# A nanobody against a Lachnospiraceae ubiquitin-like protein, step by step

The target is a ubiquitin-like domain-containing protein from Lachnospiraceae. The site combines an exposed strand, a neighboring helix and the loops flanking that helix.

Target sequence: MKITITFKNGNTGESYDIAMDSRQRIETTLRVMKENLPGSMEGIGDRPQLRSDRTGRRLSEQSTYEESHIYTGDILLVSGEKDKK

Starting nanobody: EVQLVESGGGLVQPGGSLRLSCAASGRTSDLDIMAWYRQAPGKGRELVAGIHRLGIEIYADSVKGRFTISRDNAKNTLYLQMNSLRPEDTAVYYCAAIDSTVRKRNRLRSEYMSYWGQGTLVTVSS

Predicted complex (target, then binder):
Amino acid sequence: MKITITFKNGNTGESYDIAMDSRQRIETTLRVMKENLPGSMEGIGDRPQLRSDRTGRRLSEQSTYEESHIYTGDILLVSGEKDKK
Amino acid sequence: EVQLVESGGGLVQPGGSLRLSCAASGRTSDLDIMAWYRQAPGKGRELVAGIHRLGIEIYADSVKGRFTISRDNAKNTLYLQMNSLRPEDTAVYYCAAIDSTVRKRNRLRSEYMSYWGQGTLVTVSS
């Protein structure tokens, strides 16, 4: 199922509206954003911390969006290791 | 070796809709990303939306919820459906693509695009 979510860089405050198949692993999104989009991963480094803004739960990048219960309209918050918010 | 031709621009009232098309020809199977950029008078080109070969679509925050990018692989055509248009959307819209062999970080910066179309003007005015 195609979902549309907000990708938010918790270190810079920059956000992007992205869409993908919910069966895709979150790590694929991280790789594509890091390789292709200026600023999306600034300050985050190689060990991103992932969180659902709706639930506050930490997420695994090895899981799919479907397995993580991320739906259209959710915010994927991505930050650097040990970053305080 | 890849040619991109945009169409569908025009004059539209605020709140209106337009659909832009970008016909791609040549060796299109090597493209990792196709994208729409826009350039308002006196400004630099900015990303509007991109679509990655892996199916990830990326949208600028300024067009969130109003624009939809899509690709018809059978026609080798990229589309941008623009809804709820605002005067600040006025710009020349460019289709762009990047070859899978480009290895630079931040490949969605306009200076790293391999191919560009000629642009199509969108004017949103009351």

The binder's CDR2 pairs with the target strand at Asp17 and Ala19, while CDR3 meets the end of the target helix at Glu35 and Asn36. Numbering is sequential along each chain, with no antibody scheme applied. All structures and binding effects here are computed predictions, not experimental measurements.

## 1. Ile33Thr

Binder Ile33, in CDR1, rests against target Asn36. With threonine, predicted affinity is about the same, and the starting design stays. The new side chain hydrogen-bonds to Asn36, apparently an even trade for the lost packing.

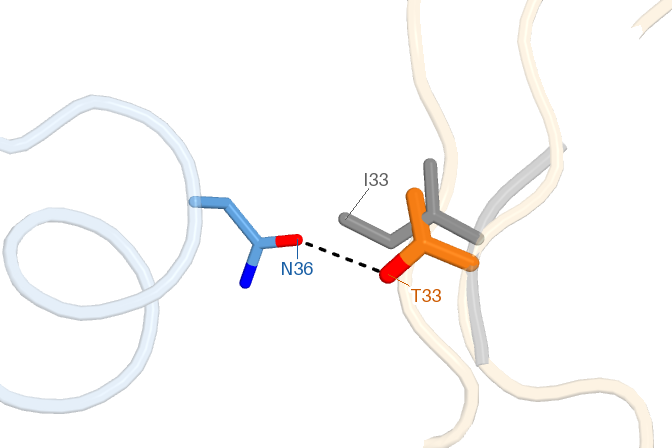
Ile33Thr beside target Asn36, with the old side chain gray, the new one orange and the target blue. These views use one predicted model apiece and draw its polar contacts as dashes; the text counts only contacts that most of the models share.

## 2. Ile58Thr/Arg109Thr

Binder Ile58 sits among target Ile18, Met33 and Leu37, while Arg109 in CDR3 has no steady partner. The pair is predicted to destabilize the complex greatly and is dropped. No reliable pose emerges. A small polar residue probably suits that hydrophobic patch poorly, though either mutation could contribute.

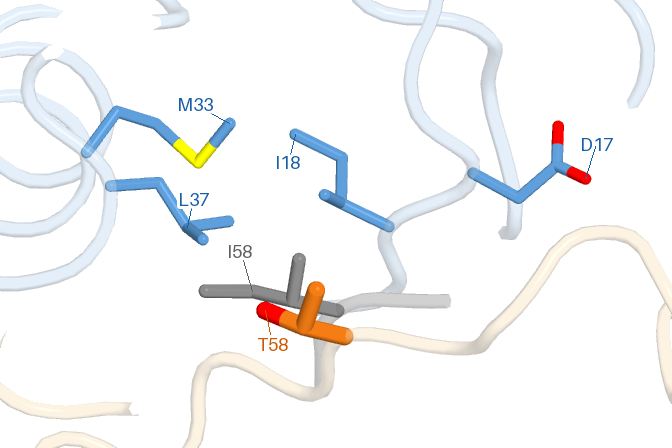
Ile58Thr with target Asp17, Ile18, Met33 and Leu37.

## 3. Leu54Asn

Leu54, in CDR2, hydrogen-bonds through its backbone to target Gln24. Asparagine leaves predicted affinity essentially unchanged and is not kept. The bond persists, as one might expect of a main-chain contact.

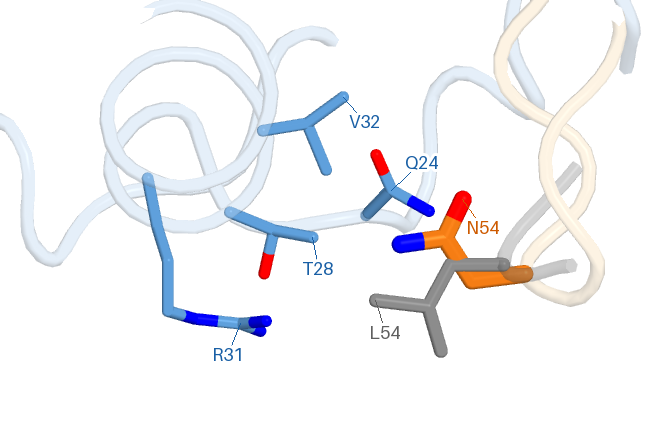
Leu54Asn near target Gln24, Thr28, Arg31 and Val32.

## 4. Gly55Ala/Glu57Asp

Binder Gly55 grazes target Ala19 and Met20. Binder Glu57 forms a salt bridge with target Lys2 and both packs and pairs backbones with Ala19. Predicted affinity is lower, so neither mutation stays. The same contacts survive, leaving the loss unexplained, although the added methyl or shorter acid might strain the loop.

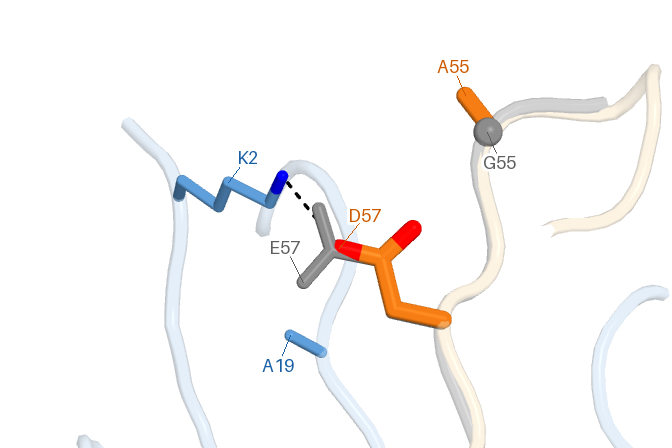
Gly55Ala/Glu57Asp with target Lys2 and Ala19.

## 5. Tyr59Arg

Binder Tyr59 lies against target Asp17, and their backbones share a hydrogen bond. Arginine makes no clear difference to predicted affinity, so tyrosine remains. The variant keeps both contacts and adds a salt bridge to Asp17, whose benefit may be offset by the cost of desolvating the charges.

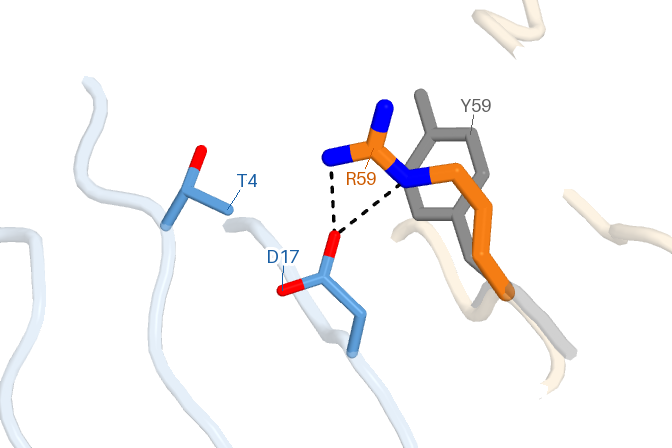
Tyr59Arg beside target Thr4 and Asp17.

## 6. Arg103Lys/Asn106Pro

In CDR3, Arg103 makes no lasting target contact, while Asn106 touches target Pro38 and forms a backbone hydrogen bond with Glu35. Together the mutations are predicted to stabilize the complex, giving the best design so far.

Proline has no amide hydrogen to donate, and the bond disappears. Instead, Pro106 nestles against target Asn36, Leu37 and Pro38, and binder Arg105 gains contact with Glu35. The ring may hold CDR3 in a complementary shape, but its contribution cannot be separated from that of Lys103, which still has no steady partner.

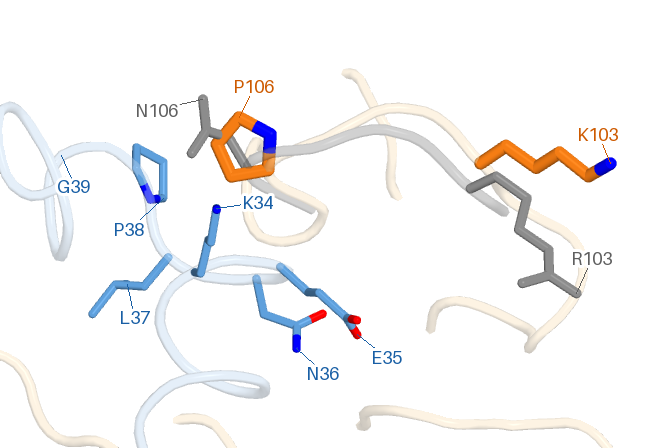
Arg103Lys/Asn106Pro with the target stretch from Lys34 to Gly39.

## 7. Ile56Trp/Arg105Tyr

Binder Ile56 fits among target Gln24, Thr28, Thr29 and Val32, and binder Arg105 leans on Glu35. Predicted affinity is far lower than for the step 6 design, and both mutations are discarded. The binder cannot be placed with confidence. Tryptophan may be too large for the space beside the helix, though the tyrosine could also matter.

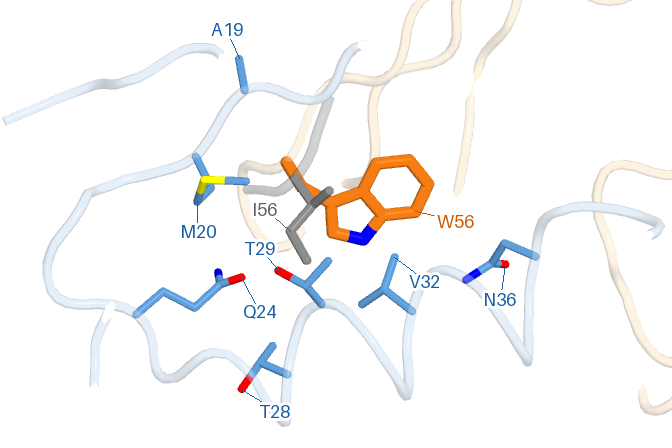
Ile56Trp amid target residues including Gln24, Thr28, Thr29 and Val32.

## 8. Tyr59Leu

Binder Tyr59, the partner of target Asp17, now becomes leucine. This is predicted to destabilize the complex and is not retained. The Asp17 contacts remain, but binder Pro106 loses touch with target Asn36. Since arginine is tolerated here, a long side chain with a polar end may suit the acidic neighbor better.

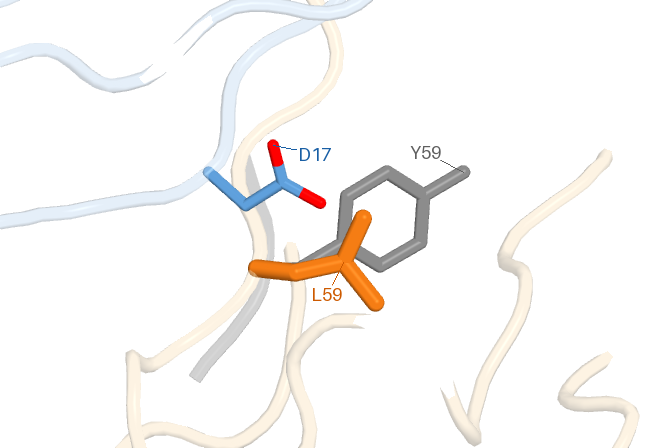
Tyr59Leu next to target Asp17.

## 9. His52Ile/Pro106Phe

His52 in CDR2 contacts target Val32, and binder Pro106 covers target Asn36 through Pro38. A large fall in predicted affinity rules the pair out. With no dependable pose, the cause is uncertain: losing the histidine, loosening CDR3 and adding aromatic bulk are all candidates.

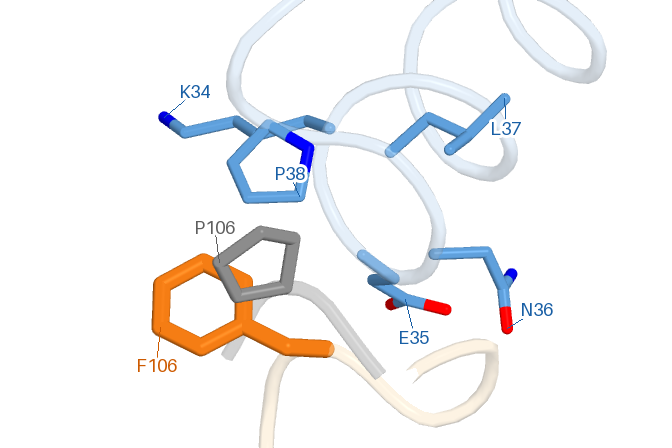
Pro106Phe with target Lys34 through Pro38.

## 10. Leu108Trp

Leu108, in CDR3, touches target Asn36 and Leu37 and makes a backbone hydrogen bond with Asn36. Predicted affinity is lower with tryptophan, so leucine stays. The indole also reaches target Val32, but binder Arg105 loses Glu35, and binder Pro106 loses Asn36 and Leu37. The extra bulk seems to displace the neighboring part of the loop.

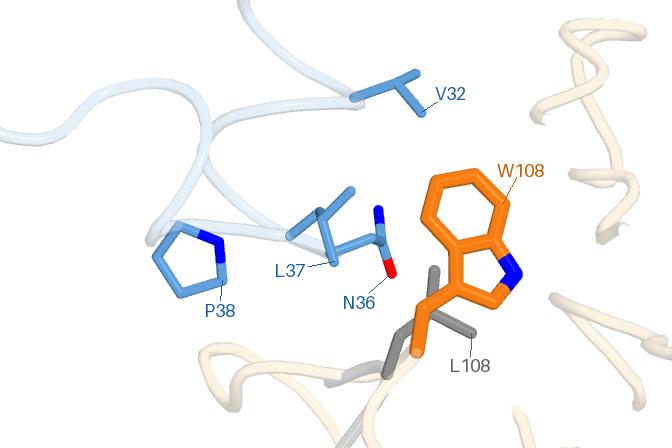
Leu108Trp with target Val32, Asn36, Leu37 and Pro38.

## 11. Leu54Gln

Glutamine replaces binder Leu54, whose backbone bonds to target Gln24. The mutation is predicted to destabilize the complex and is set aside. Gln54 keeps the bond and reaches target Thr28, while binder Arg107 stops packing against Asn36. Glutamine's longer reach may shift the binder in a way asparagine does not.

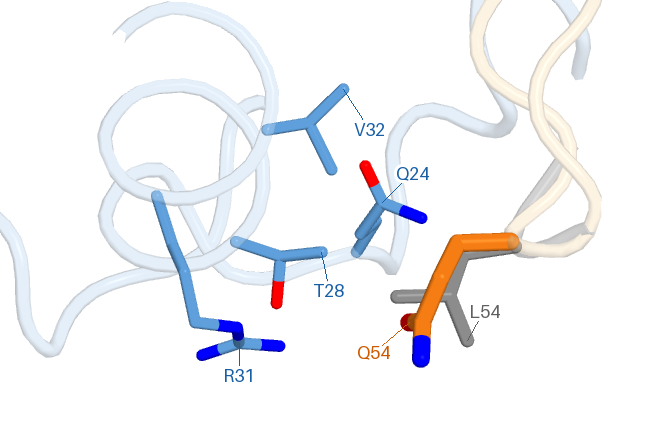
Leu54Gln near target Gln24, Thr28, Arg31 and Val32.

## 12. Ile56Leu/Ile58Lys

Binder Ile56 contacts target Gln24 and the helix face, and binder Ile58 at this stage touches target Ile18 and Met33. Predicted affinity drops sharply, and the step 6 design stands. No trustworthy pose is found. Burying a lysine charge in the hydrophobic patch is a plausible cause, although leucine's different branching may contribute.

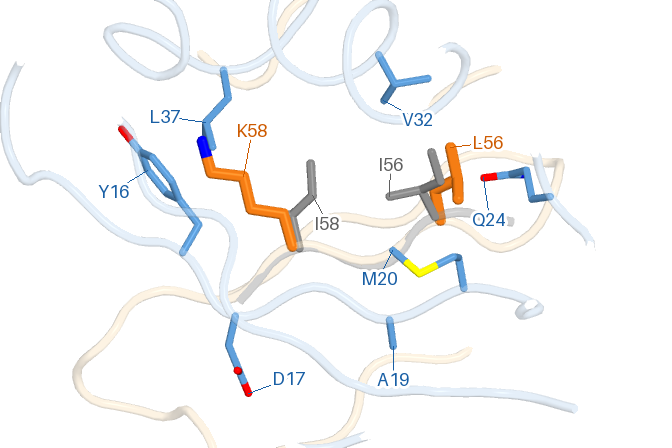
Ile56Leu/Ile58Lys overlaid on the earlier design's pose, with target residues including Asp17, Gln24, Val32 and Leu37.

## 13. Arg105Pro/Pro106Leu

Binder Arg105 rests on target Glu35, and binder Pro106 on the following residues through Pro38. Moving the proline back a position is predicted to destabilize the complex, and the pair is dropped.

Pro105 only brushes Glu35, while Leu106 makes backbone hydrogen bonds with Glu35 and Asn36. Binder Arg107 gains target Pro38 but gives up a hydrogen bond and packing with Asn36. The new bonds apparently do not repay the lost fit.

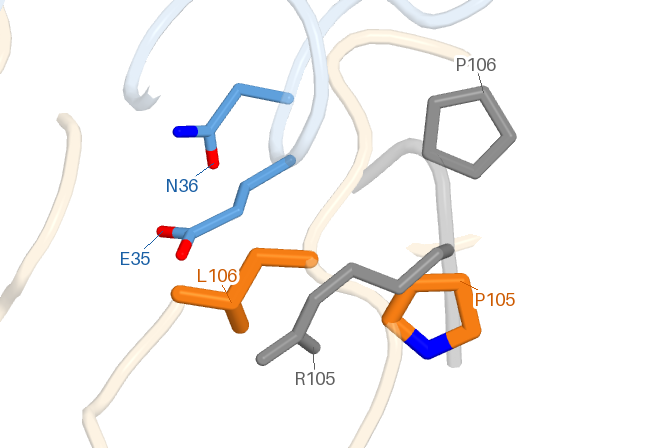
Arg105Pro/Pro106Leu at target Glu35 and Asn36, with the old binder overlaid on the new pose.

## 14. Ile58Phe

Binder Ile58, against target Ile18 and Met33, becomes phenylalanine. Predicted affinity is much higher, and this becomes the best design so far. The ring's steady contact is with target Leu37 instead. That exchange alone does not explain so large a gain, but a broad aromatic side chain may fill the hydrophobic space between strand and helix more fully.

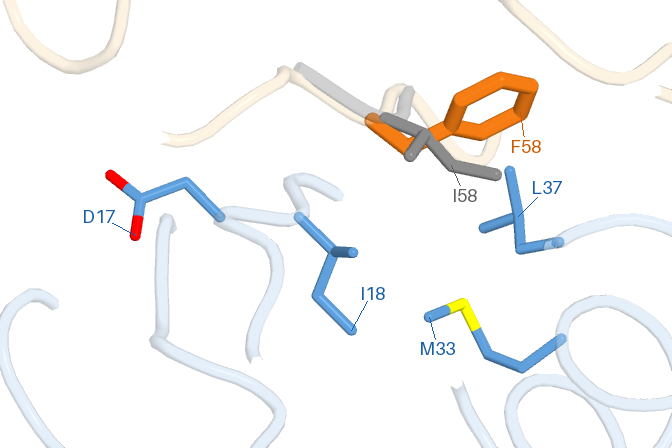
Ile58Phe with target Asp17, Ile18, Met33 and Leu37.

## 15. Arg107Lys

Binder Arg107 now pairs backbones with target Glu35, and it both hydrogen-bonds to and lies against Asn36. Relative to the step 14 design, lysine is predicted to destabilize the complex severely, so arginine stays.

Lys107 retains only the packing, and binder Pro106 loses target Leu37. New contacts elsewhere, binder Phe58 with target Ile18 and a salt bridge from framework Lys64 to target Asp17, do not compensate. Arginine's shape and hydrogen bonding probably matter more here than its charge.

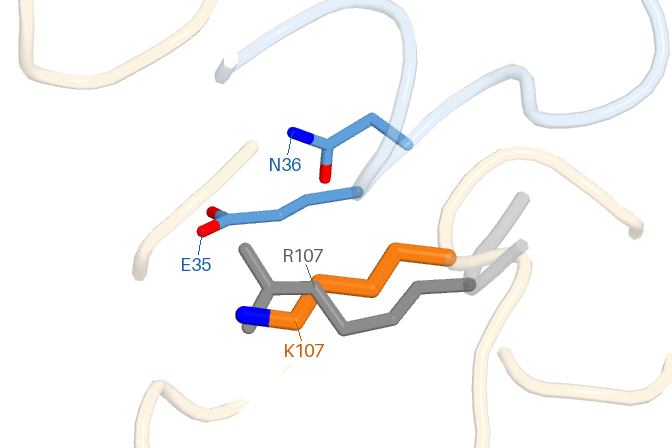
Arg107Lys beside target Glu35 and Asn36.

## 16. Ile33His/Glu57Val

Binder Ile33 touches target Asn36, and binder Glu57 engages target Lys2 and Ala19. Predicted affinity is far lower, and neither mutation is kept. The pose is too uncertain to assign contacts. Valine cannot form the Lys2 salt bridge and histidine may crowd Asn36, but their effects cannot be separated.

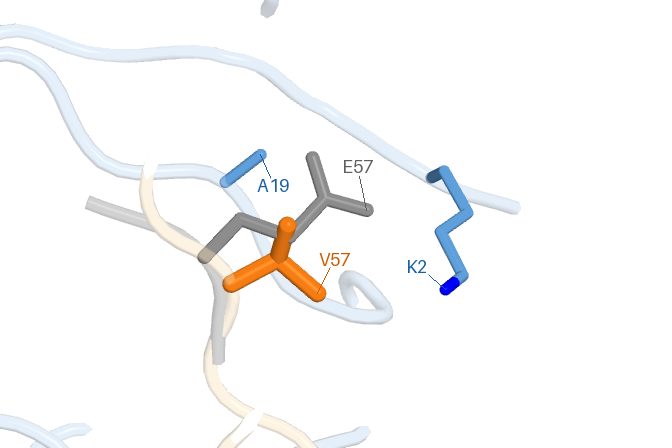
Glu57Val with target Lys2 and Ala19.

## 17. Gly55Glu/Pro106Met

Binder Gly55 lies just within reach of target Ala19 and Met20, while binder Pro106 spans target Asn36 through Pro38. The pair is predicted to destabilize the complex greatly and is discarded.

Glu55 gains no real contact, and Met106 touches only Pro38. Target Glu35 loses both its packing with binder Arg105 and its backbone bond with binder Arg107. This suggests a loosened CDR3, though replacing the glycine may carry its own cost.

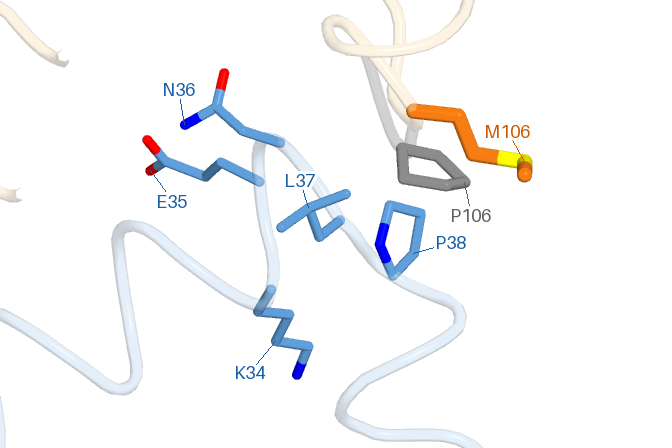
Pro106Met with target Lys34 through Pro38.

## 18. Arg105Lys

Binder Arg105 lies alongside target Glu35. Predicted affinity holds roughly level with lysine, and arginine is retained. Lys105 makes the same contact, so either long, basic side chain seems adequate beside this acid.

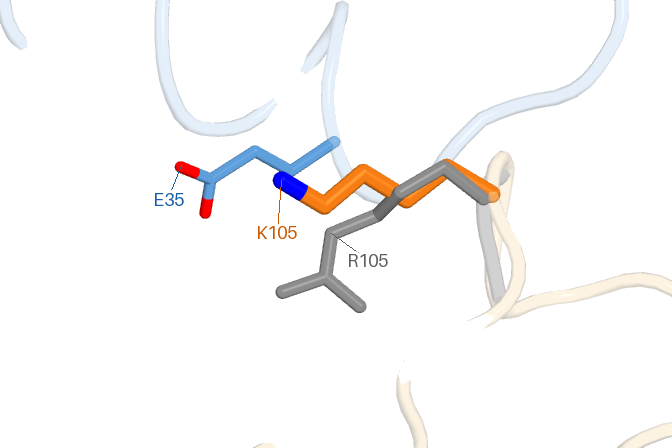
Arg105Lys next to target Glu35.

## 19. Met113Val

Met113, in CDR3, has no persistent contact with the target. Valine is predicted to stabilize the complex and is carried forward. It has no steady partner either, so contacts do not explain the gain. An indirect effect on loop conformation is possible.

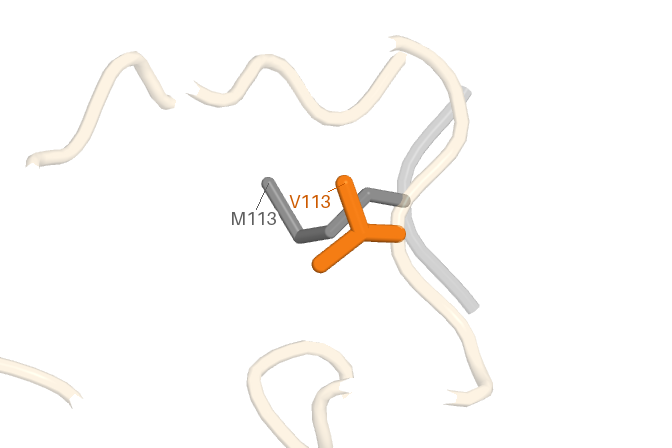
Met113Val, with no target residue near enough to be drawn.

## What this target wants from a binder

The best design overall carries Ile58Phe/Arg103Lys/Asn106Pro/Met113Val. Its predicted affinity is far higher than that of the starting design, and its interface is modelled with confidence.

Final nanobody: EVQLVESGGGLVQPGGSLRLSCAASGRTSDLDIMAWYRQAPGKGRELVAGIHRLGIEFYADSVKGRFTISRDNAKNTLYLQMNSLRPEDTAVYYCAAIDSTVKKRPRLRSEYVSYWGQGTLVTVSS

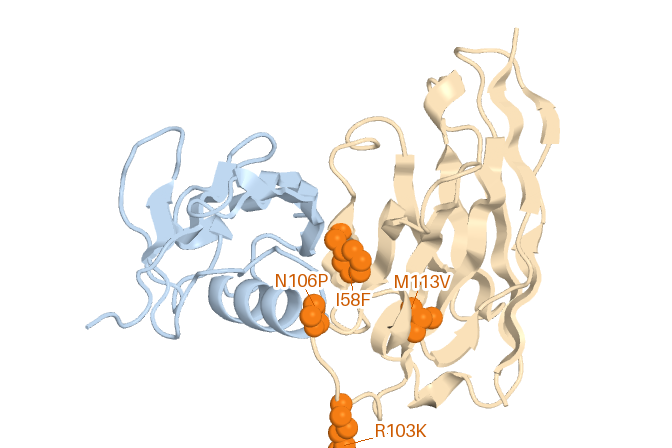
The final complex, with the target pale blue, the binder pale orange and side chains that differ from the start as orange spheres.

In CDR2, the predictions favor phenylalanine at 58 against target Leu37, flanked by residues that pair backbones with the target strand. Glutamate at 57 reaches target Lys2, and tyrosine or arginine at 59 suits target Asp17 better than leucine. Binder His52 and Ile56 cover target Val32. These and Gly55 are best left alone, though they change only in paired mutations, as does Glu57.

In CDR3, the predictions favor a close fit around target Glu35 through Pro38: arginine or lysine at 105, proline at 106 (introduced alongside Lys103), arginine specifically at 107 and leucine at 108. Valine is favored at 113, outside the contact surface.

They argue against tryptophan at binder position 108, glutamine at 54 and, on the evidence of paired mutations, polar or charged residues at 58 and replacement of Pro106. An added contact is no predicted gain when it comes at the expense of CDR3's fit around target Asn36.